User: A tyrosine sits midway along the strand where this nanobody meets its target, Coenzyme PQQ synthesis protein D.

The target is: MVTSQTCLRLGDDVSFESMGNDQGSVILSLGSGYLYTCNDTTAAFLSELDGRRTVGAVVTALEARFAVERERLESDLLALAEELLAERIVAVVS

The starting nanobody is: QVQLVESGGGLAKPGGSLRLSCVATGTIRRIIAMGWYRQAPGKDRELVAEITSDGSTNYADSVKGRFTISRDDAKNAVYLQMSDLKSEDTAVYYCNILSLPRPDSFDLRAHYWGQGTRVTVSS

Backbone model:
């Protein structure tokens, strides 16, 4: 279970790249060959993962970029993190 | 691993018919759309037909009334019945499945593509 105290990093075989302007981002899992597209919220979250900060610290870094109260943003990003973990797009740093 | 396997392409005469099939191996969670795209030499890949999970269909104007898309959810399969074929239908046809692998995704969409099946319509 991902919590605000969890630290995450991109999965070892994962790359992502912004498509620019309204196109969102593309995530490629090199191990599986699967391709994902995602929105700007997911791309922003992934771009802030450095393997050292907790999810809570990442929420703080993103707080100014989204017009939503912190508790709602945190809840949404924790749910997103669970999805990304389940797809092995991210991994837990132990 | 998921693989999409297309079949049913080949050579047809104008006015003829072909039925394309695409079957997924492995498990795909929460399919939201299945479809067929085609690419003719020197052209961009274009949507031919699409069927969403609620059964709604969408067709390119150039194939309306001639092509019919259908799906079999038990097999994770999608089909394209092609009738009244024309030379301009000559292309490589690609199966595509779009999924939402987890509920409440933040528009995280998984895209699966087949390797294509060639359709040639020649007089």
């Amino acid at each position: 279970m991902v919590t605000s105290q969890t630290c995450l990093r991109l999965g070892d075989d994962v790359s992502f790249e912004s498509m620019g302007n309204d196109q969102g981002s593309v995530i490629l899992s090199l191990g599986s060959g699967y391709l994902y597209t995602c929105n700007d919220t997911t791309a922003a979250f992934l771009s802030e993962l450095d393997g050292r900060r907790t999810v809570g610290a990442v929420v703080t870094a993103l707080e100014a970029r989204f017009a939503v109260e912190r508790e709602r943003l945190e809840s949404d990003l924790l749910a997103l993190a669970e999805e990304l973990l389940a797809e092995r797009i991210v991994a837990v740093v132990s | 691993q998921v693989q999409l396997v297309e079949s049913g392409g080949g050579l047809a005469k104008p006015g003829g018919s072909l039925r394309l099939s695409c079957v997924a191996t492995g498990t795909i969670r929460r399919i939201i759309a299945m479809g067929w795209y085609r690419q003719a030499p020197g052209k961009d890949r274009e949507l031919v037909a699409e069927i969403t999970s609620d059964g709604s269909t969408n067709y390119a104007d150039s194939v309306k009334g001639r092509f019919t898309i259908s799906r079999d959810d038990a097999k994770n399969a999608v089909y394209l019945q092609m009738s009244d074929l024309k030379s301009e239908d000559t292309a490589v046809y690609y199966c595509n499945i779009l999924s939402l692998p987890r509920p409440d995704s933040f528009d995280l969409r998984a895209h699966y593509w087949g390797q294509g099946t060639r359709v040639t319509v020649s007089s």

What surrounds that tyrosine?

Expert: All structures and binding outcomes here are computed, not measured. Numbered sequentially along each chain, the tyrosine is target Y36. The binder's CDR3 loop pairs with that strand and reaches toward target N39 and a helix bearing D76, L80, E83 and E87. The starting design is our first baseline.

User: Binder R102 rests against target E83, and binder A110 against target Y36. Is the R102H/A110K variant predicted to bind more strongly?

Expert: Yes, it appears to bind much more strongly, and it becomes the baseline. H102 keeps the E83 contact and hydrogen-bonds to target E87. K110 lies along target Y34 and Y36 and forms a salt bridge with E87. Lysine's long stem and charged tip plausibly suit aromatic rings beside an acid, though either edit could supply the gain.

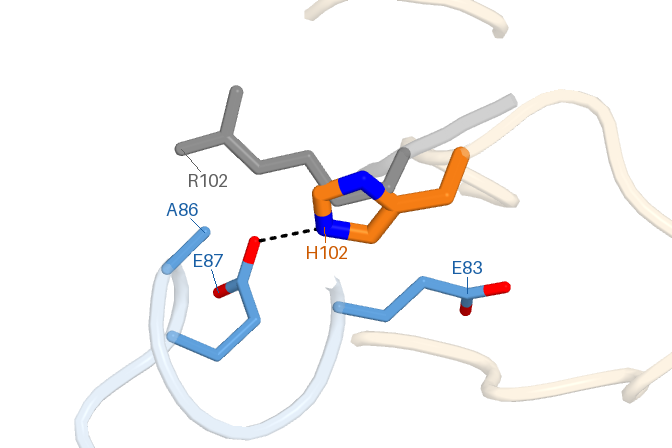
R102H near target E83, A86 and E87, with the old side chain gray, the new one orange and target residues blue. Only one of the repeated predictions is pictured each time, with dashes for its possible hydrogen bonds; some don't hold up in repeat predictions, and the text doesn't count them.

User: Binder H102 and K110 both reach target E87, while binder H111 lies along target L35, Y36 and T37. Would H102Q/K110V/H111Y help or hurt?

Expert: Hurt, and badly, the prediction says. The variant cannot be placed reliably on the target, so no contacts explain the result. Giving up both bonds to E87 is one possible cause.

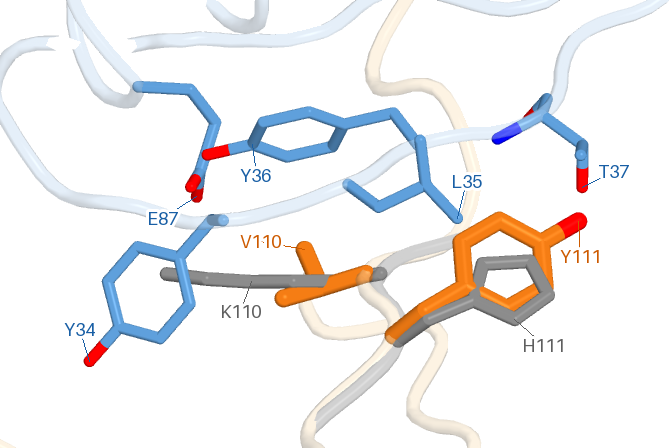
H111Y and K110V, laid onto the earlier design's pose, beside target Y34 through T37 and E87.

User: Binder R29, in CDR1, has no stable partner, L101's predecessor P101 grazes target E87, and binder H111 lines the strand. Would R29K/P101L/H111Y bind any differently from the baseline?

Expert: Yes, far more strongly in the model, so all three edits stay. K29 forms a salt bridge with target E83, L101 nestles against target Y36 and E87, and Y111 preserves histidine's strand contacts. Charge pairing and extra nonpolar surface may both contribute. Tyrosine at 111 is evidently tolerable.

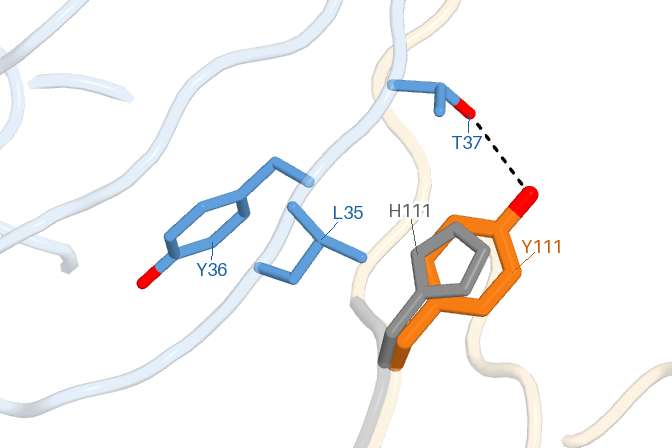
H111Y against target L35, Y36 and T37.

User: Binder L98 makes no lasting contact, K110 pairs with target E87, and binder Y111 covers the strand. Does L98I/K110V/Y111H give better affinity?

Expert: No, poorer predicted affinity. I98 also stays clear of the target, and H111 keeps the strand contacts. V110 still touches target Y34 and Y36 but has no charge for E87, a plausible cost that this step does not isolate.

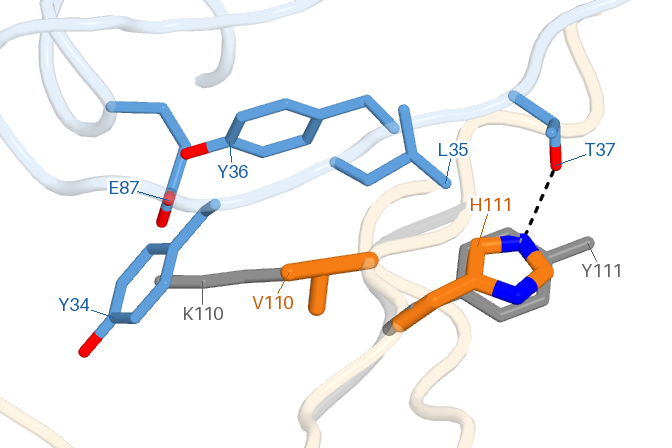
Y111H and K110V beside target Y34 through T37 and E87.

User: The backbone of binder S105 hydrogen-bonds to target N39 and T41, and binder K110 has its salt bridge. With S105P/K110V, does binding drop?

Expert: Yes, it is predicted to drop. P105 keeps only the N39 bond, V110 again forfeits the bridge, and binder F106 slips away from target F66 and L73. Any of these losses might matter.

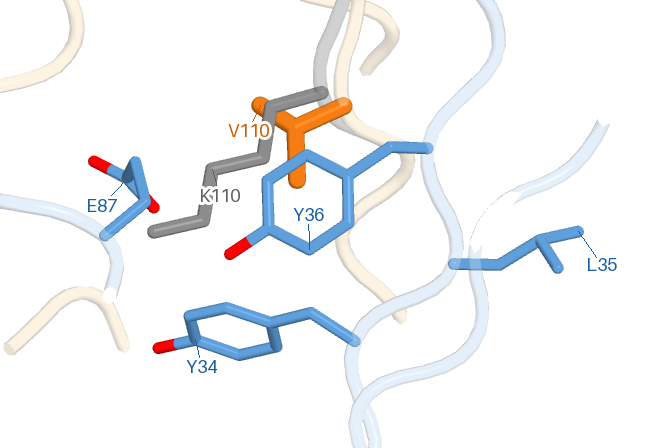
K110V near target Y34, Y36 and E87.

User: Binder L101 touches target Y36 and E87, while binder Y111 and Y112 together cover target Y34 through T37. Does L101F/Y111G/Y112F outperform the baseline?

Expert: No, they are predicted to perform alike, and the baseline stands. F101 shifts to target E83, F112 stays on Y34, and G111 retains just the backbone bond to L35. New packing of binder P103 against target D76 and L80 may offset the missing ring.

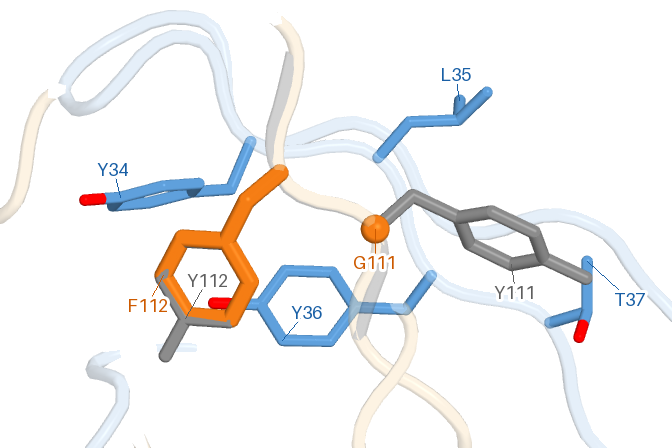
Y111G and Y112F along target Y34 through T37.

User: Binder R30 lacks a regular partner, and S105 bonds to target N39 and T41. Is R30K/S105P predicted to bind more strongly?

Expert: No, it appears comparable and is not kept. K30 takes over the bridge to target E83 from binder K29, which looks like an even trade. P105 holds on to N39 but not T41.

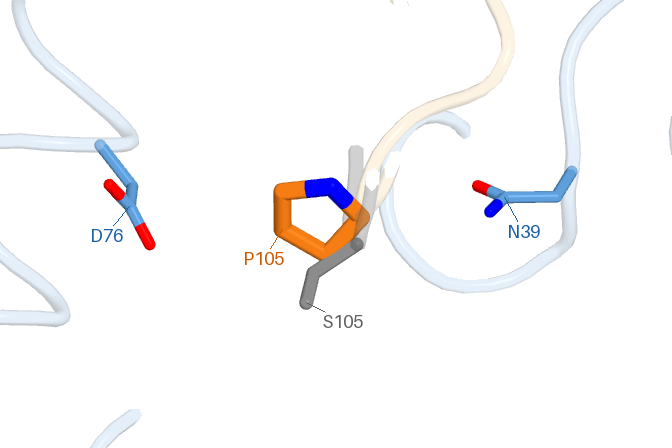
S105P near target N39 and D76.

User: Binder L101 meets target Y36 and E87; binder H102 meets target A79, L80 and E83; binder L108 sits among target Y36, L84 and I89. Would L101F/H102Y/L108D help or hurt?

Expert: It is expected to hurt. Both new rings find the helix, but D108 leaves the hydrophobic patch to hydrogen-bond with target N39 and T42. Vacating that patch probably costs something, although binder K29 and S105 lose their bonds too.

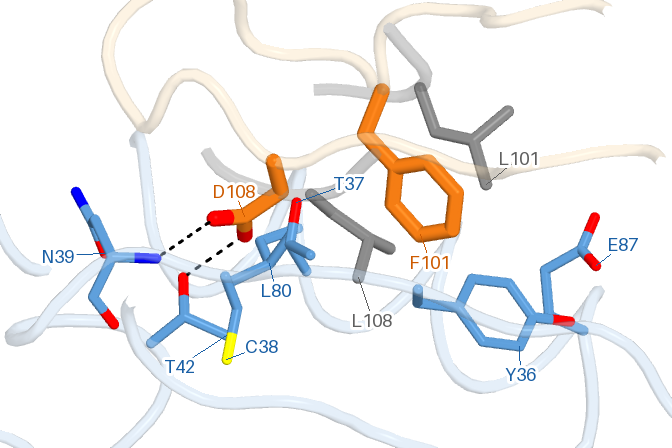
L108D and L101F among target Y36, C38, N39, T42, L80 and E87.

User: Binder F106 fills a pocket of target T41, F66, L73, D76, L77 and L80. Binder S105 bonds to target N39 and T41, and binder Y111 to target T37. Would S105N/F106I/Y111F change binding?

Expert: Yes, modelled binding is weaker. N105 keeps the backbone bonds, but I106 no longer reaches F66 or L73, and F111 loses the hydrogen bond to T37. An underfilled pocket is a reasonable suspect, as is that missing bond.

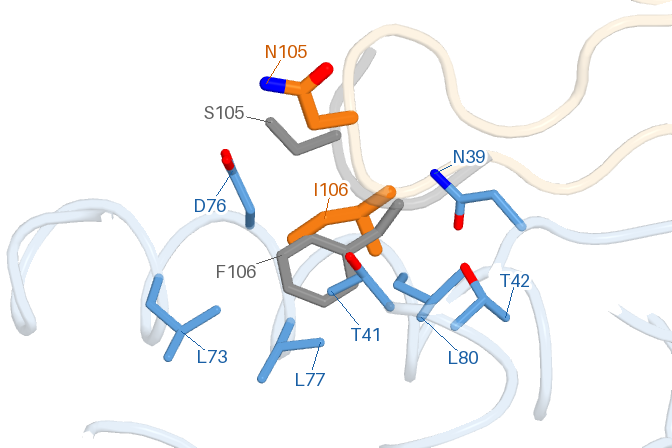
F106I and S105N with target N39, T41, L73, D76, L77 and L80.

User: Binder S105 sits by target N39 and T41, while binder R109 and Y111 pair with the strand at target T37 and L35. Does S105Y/R109G/Y111R improve affinity?

Expert: No, computed affinity is far poorer. The strand pairing survives, and Y105 even adds contacts with target F66, V68 and D76. However, R111 loses tyrosine's packing and its T37 bond, and glycine may loosen the loop. Since Y111G was tolerated in another combination, the lost ring alone seems insufficient to explain this.

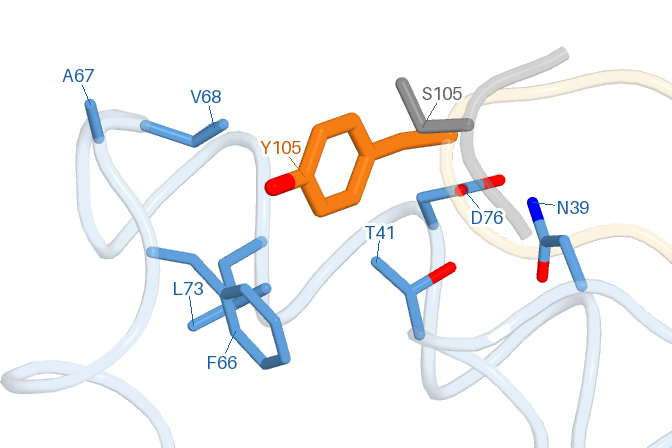
S105Y near target N39, T41, F66, V68 and D76.

User: Binder L101 leans on target Y36 and E87, with binder F106 in the pocket and Y111 on the strand. Judge L101N/F106I/Y111H: does binding drop?

Expert: Yes, predicted binding drops. H111 maintains the strand contacts, but N101 has no settled partner and I106 again falls short of target F66 and L73. Both steps containing F106I fare worse, suggesting that the pocket prefers phenylalanine's reach.

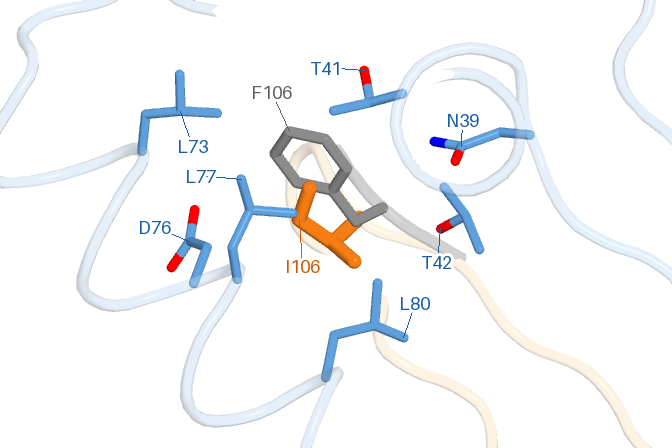
F106I among target T41, T42, L73, D76, L77 and L80.

User: Binder L98 is off the interface, D104 only brushes target N39, and binder S105 bonds to target N39 and T41. Does L98I/D104E/S105P outperform the baseline?

Expert: Yes, it outperforms in the prediction and becomes the new baseline. E104 hydrogen-bonds to N39, P105 keeps both backbone bonds, and I98 remains out of contact. Glutamate's extra reach is an appealing explanation, and proline may steady the turn, but their shares cannot be separated.

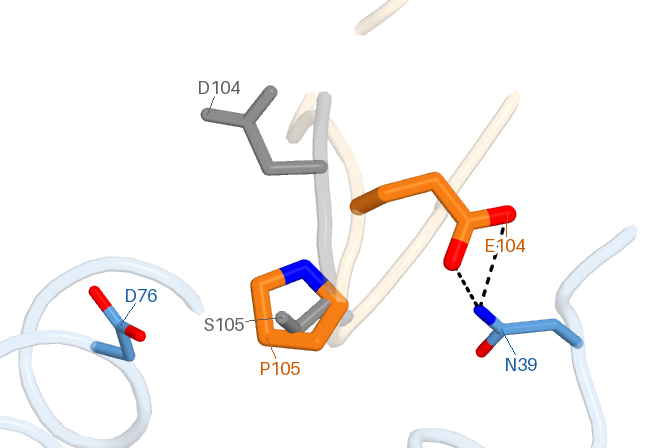
S105P and D104E near target N39 and D76.

User: Binder L108 now touches target L80 and L84. Binder L101 still meets target Y36 and E87, and binder Y112 meets target Y34. Is L101F/L108Y/Y112F predicted to bind more strongly?

Expert: No, it appears to bind more weakly. F112 stays on Y34, Y108 spreads between strand and helix and bonds to target E83, and F101 moves onto target A79, L80 and E83. The larger rings may crowd their neighbours, since binder H102 loses its helix packing and K29 its salt bridge.

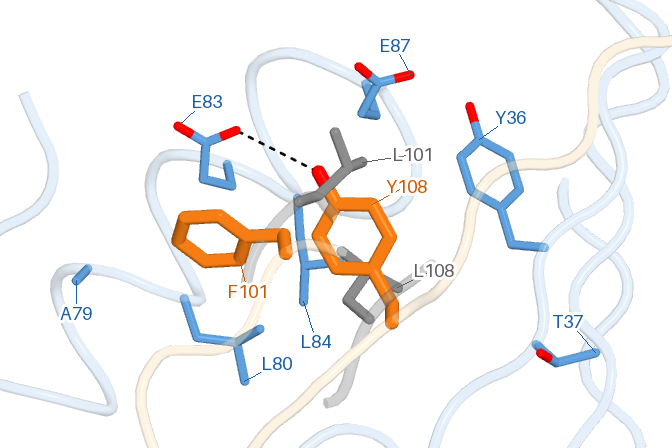
L108Y and L101F with target Y36, A79, L80, E83, L84 and E87.

User: Binder H102 and L108 cover target A79, L80 and L84, and binder K110 pairs with target E87. Would H102F/L108F/K110R help or hurt?

Expert: Hurt, according to the model. F102 keeps histidine's contacts and R110 keeps the bridge. F108 touches more of the target, including E83, but leaves L80, and binder K29 loses its bridge to E83. Bulk at 108 is again a possible culprit.

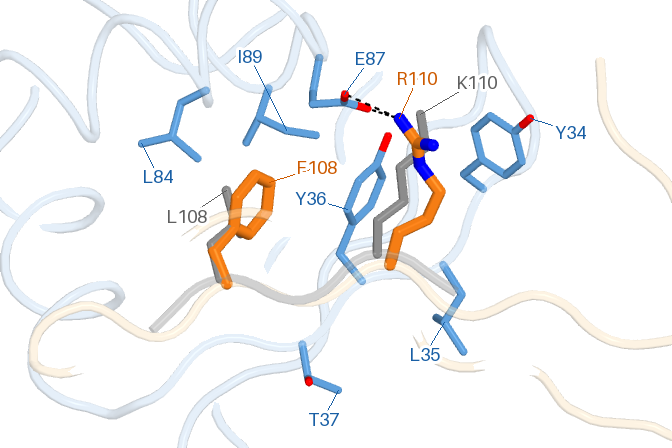
L108F and K110R beside target Y34, Y36, L84, E87 and I89.

User: Binder P105 and D107 between them bond to target N39, T41 and T42, and binder L101 rests on target Y36 and E87. Would L101F/P105A/D107Y bind any differently?

Expert: Yes, it is predicted to bind more weakly. A105 keeps its bonds, Y107 loses the backbone-to-backbone bond with N39, and F101 moves to target A79 and E83. Binder K29, E104 and F106 each lose a polar contact, so several small disruptions may add up.

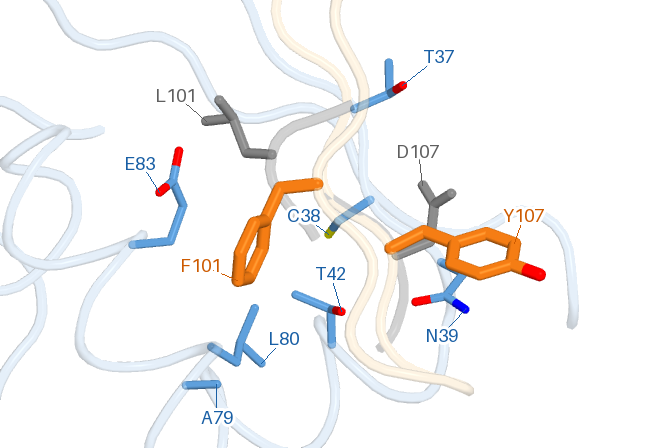
D107Y and L101F near target N39, T42, A79 and E83.

User: Binder H102 lies on target A79 and L80, binder D107 bonds to target N39 and T42, and binder K110 bridges to target E87. Does H102N/D107S/K110V give better affinity?

Expert: No, about equal predicted affinity, so the baseline is unchanged. N102 touches target L80 and E83, and V110 gives up the bridge. The hydrogen bonds S107 makes with N39 may compensate; the bridge is apparently not indispensable.

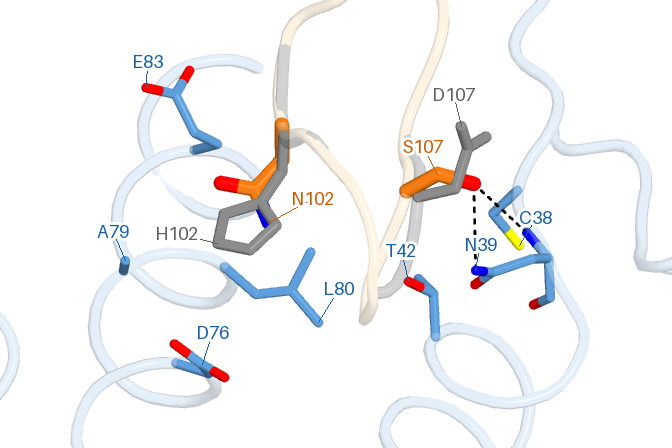
D107S and H102N with target N39, T42, A79, L80 and E83.

User: Binder F106 reaches target L73 in the pocket, binder K110 pairs with target E87, and binder Y111 covers target L35 through T37. With F106Y/K110R/Y111N, does binding drop?

Expert: Yes, computed binding drops sharply. R110 retains the bridge, but Y106 loses L73 and N111 loses Y36 and T37. Bonds from binder K29, E104 and P105 also disappear. A hydroxyl may fit poorly in the largely nonpolar pocket, compounding the thinner strand coverage.

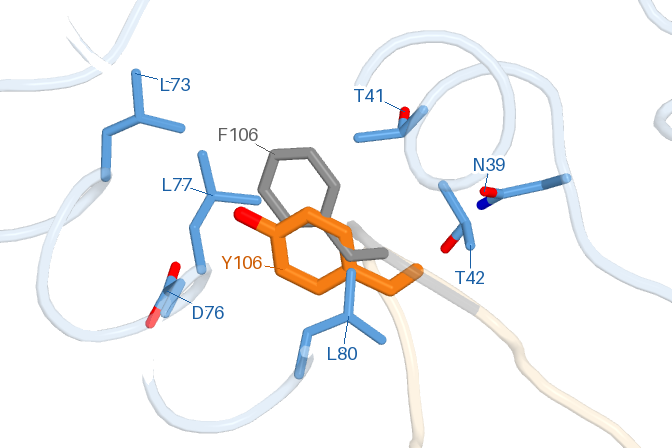
F106Y among target N39, T41, T42, L73, D76, L77 and L80.

User: Which design comes out best overall?

Expert: The one carrying R29K/L98I/P101L/R102H/D104E/S105P/A110K/H111Y, which has a confidently modelled interface and is predicted to bind far better than the start.

Its sequence is: QVQLVESGGGLAKPGGSLRLSCVATGTIKRIIAMGWYRQAPGKDRELVAEITSDGSTNYADSVKGRFTISRDDAKNAVYLQMSDLKSEDTAVYYCNIISLLHPEPFDLRKYYWGQGTRVTVSS

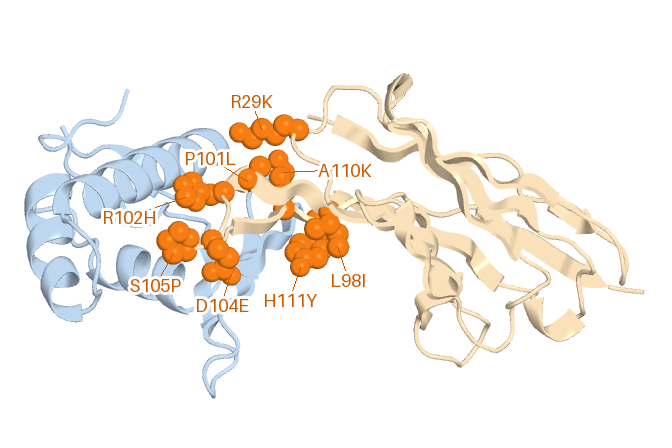
The whole final complex, with the target pale blue, the binder pale orange and side chains that differ from the start as orange spheres.

User: What does this target want from a binder?

Expert: The predictions favor a CDR3 whose backbone pairs with target T37 and L35 through positions 109 and 111, and bonds to target N39, T41 and T42 through positions 105 to 107. Binder Y111 and Y112 cover the strand, while binder E104 adds a side-chain bond to N39.

For the nonpolar surfaces, they favor phenylalanine at 106 in the pocket by target L73, L77 and L80, leucine at 108 against target L80 and L84, and leucine at 101 over target Y36. Lysines at binder 29 and 110 suit target E83 and E87, though variants lacking either bridge sometimes keep pace.

Because the edits come in groups, the cautions are tentative. The predictions lean against isoleucine or tyrosine at 106, aspartate or aromatic rings at 108, and arginine or asparagine at 111. They also give little reason to add bulk merely to touch more of the target, especially where existing bonds are lost in exchange.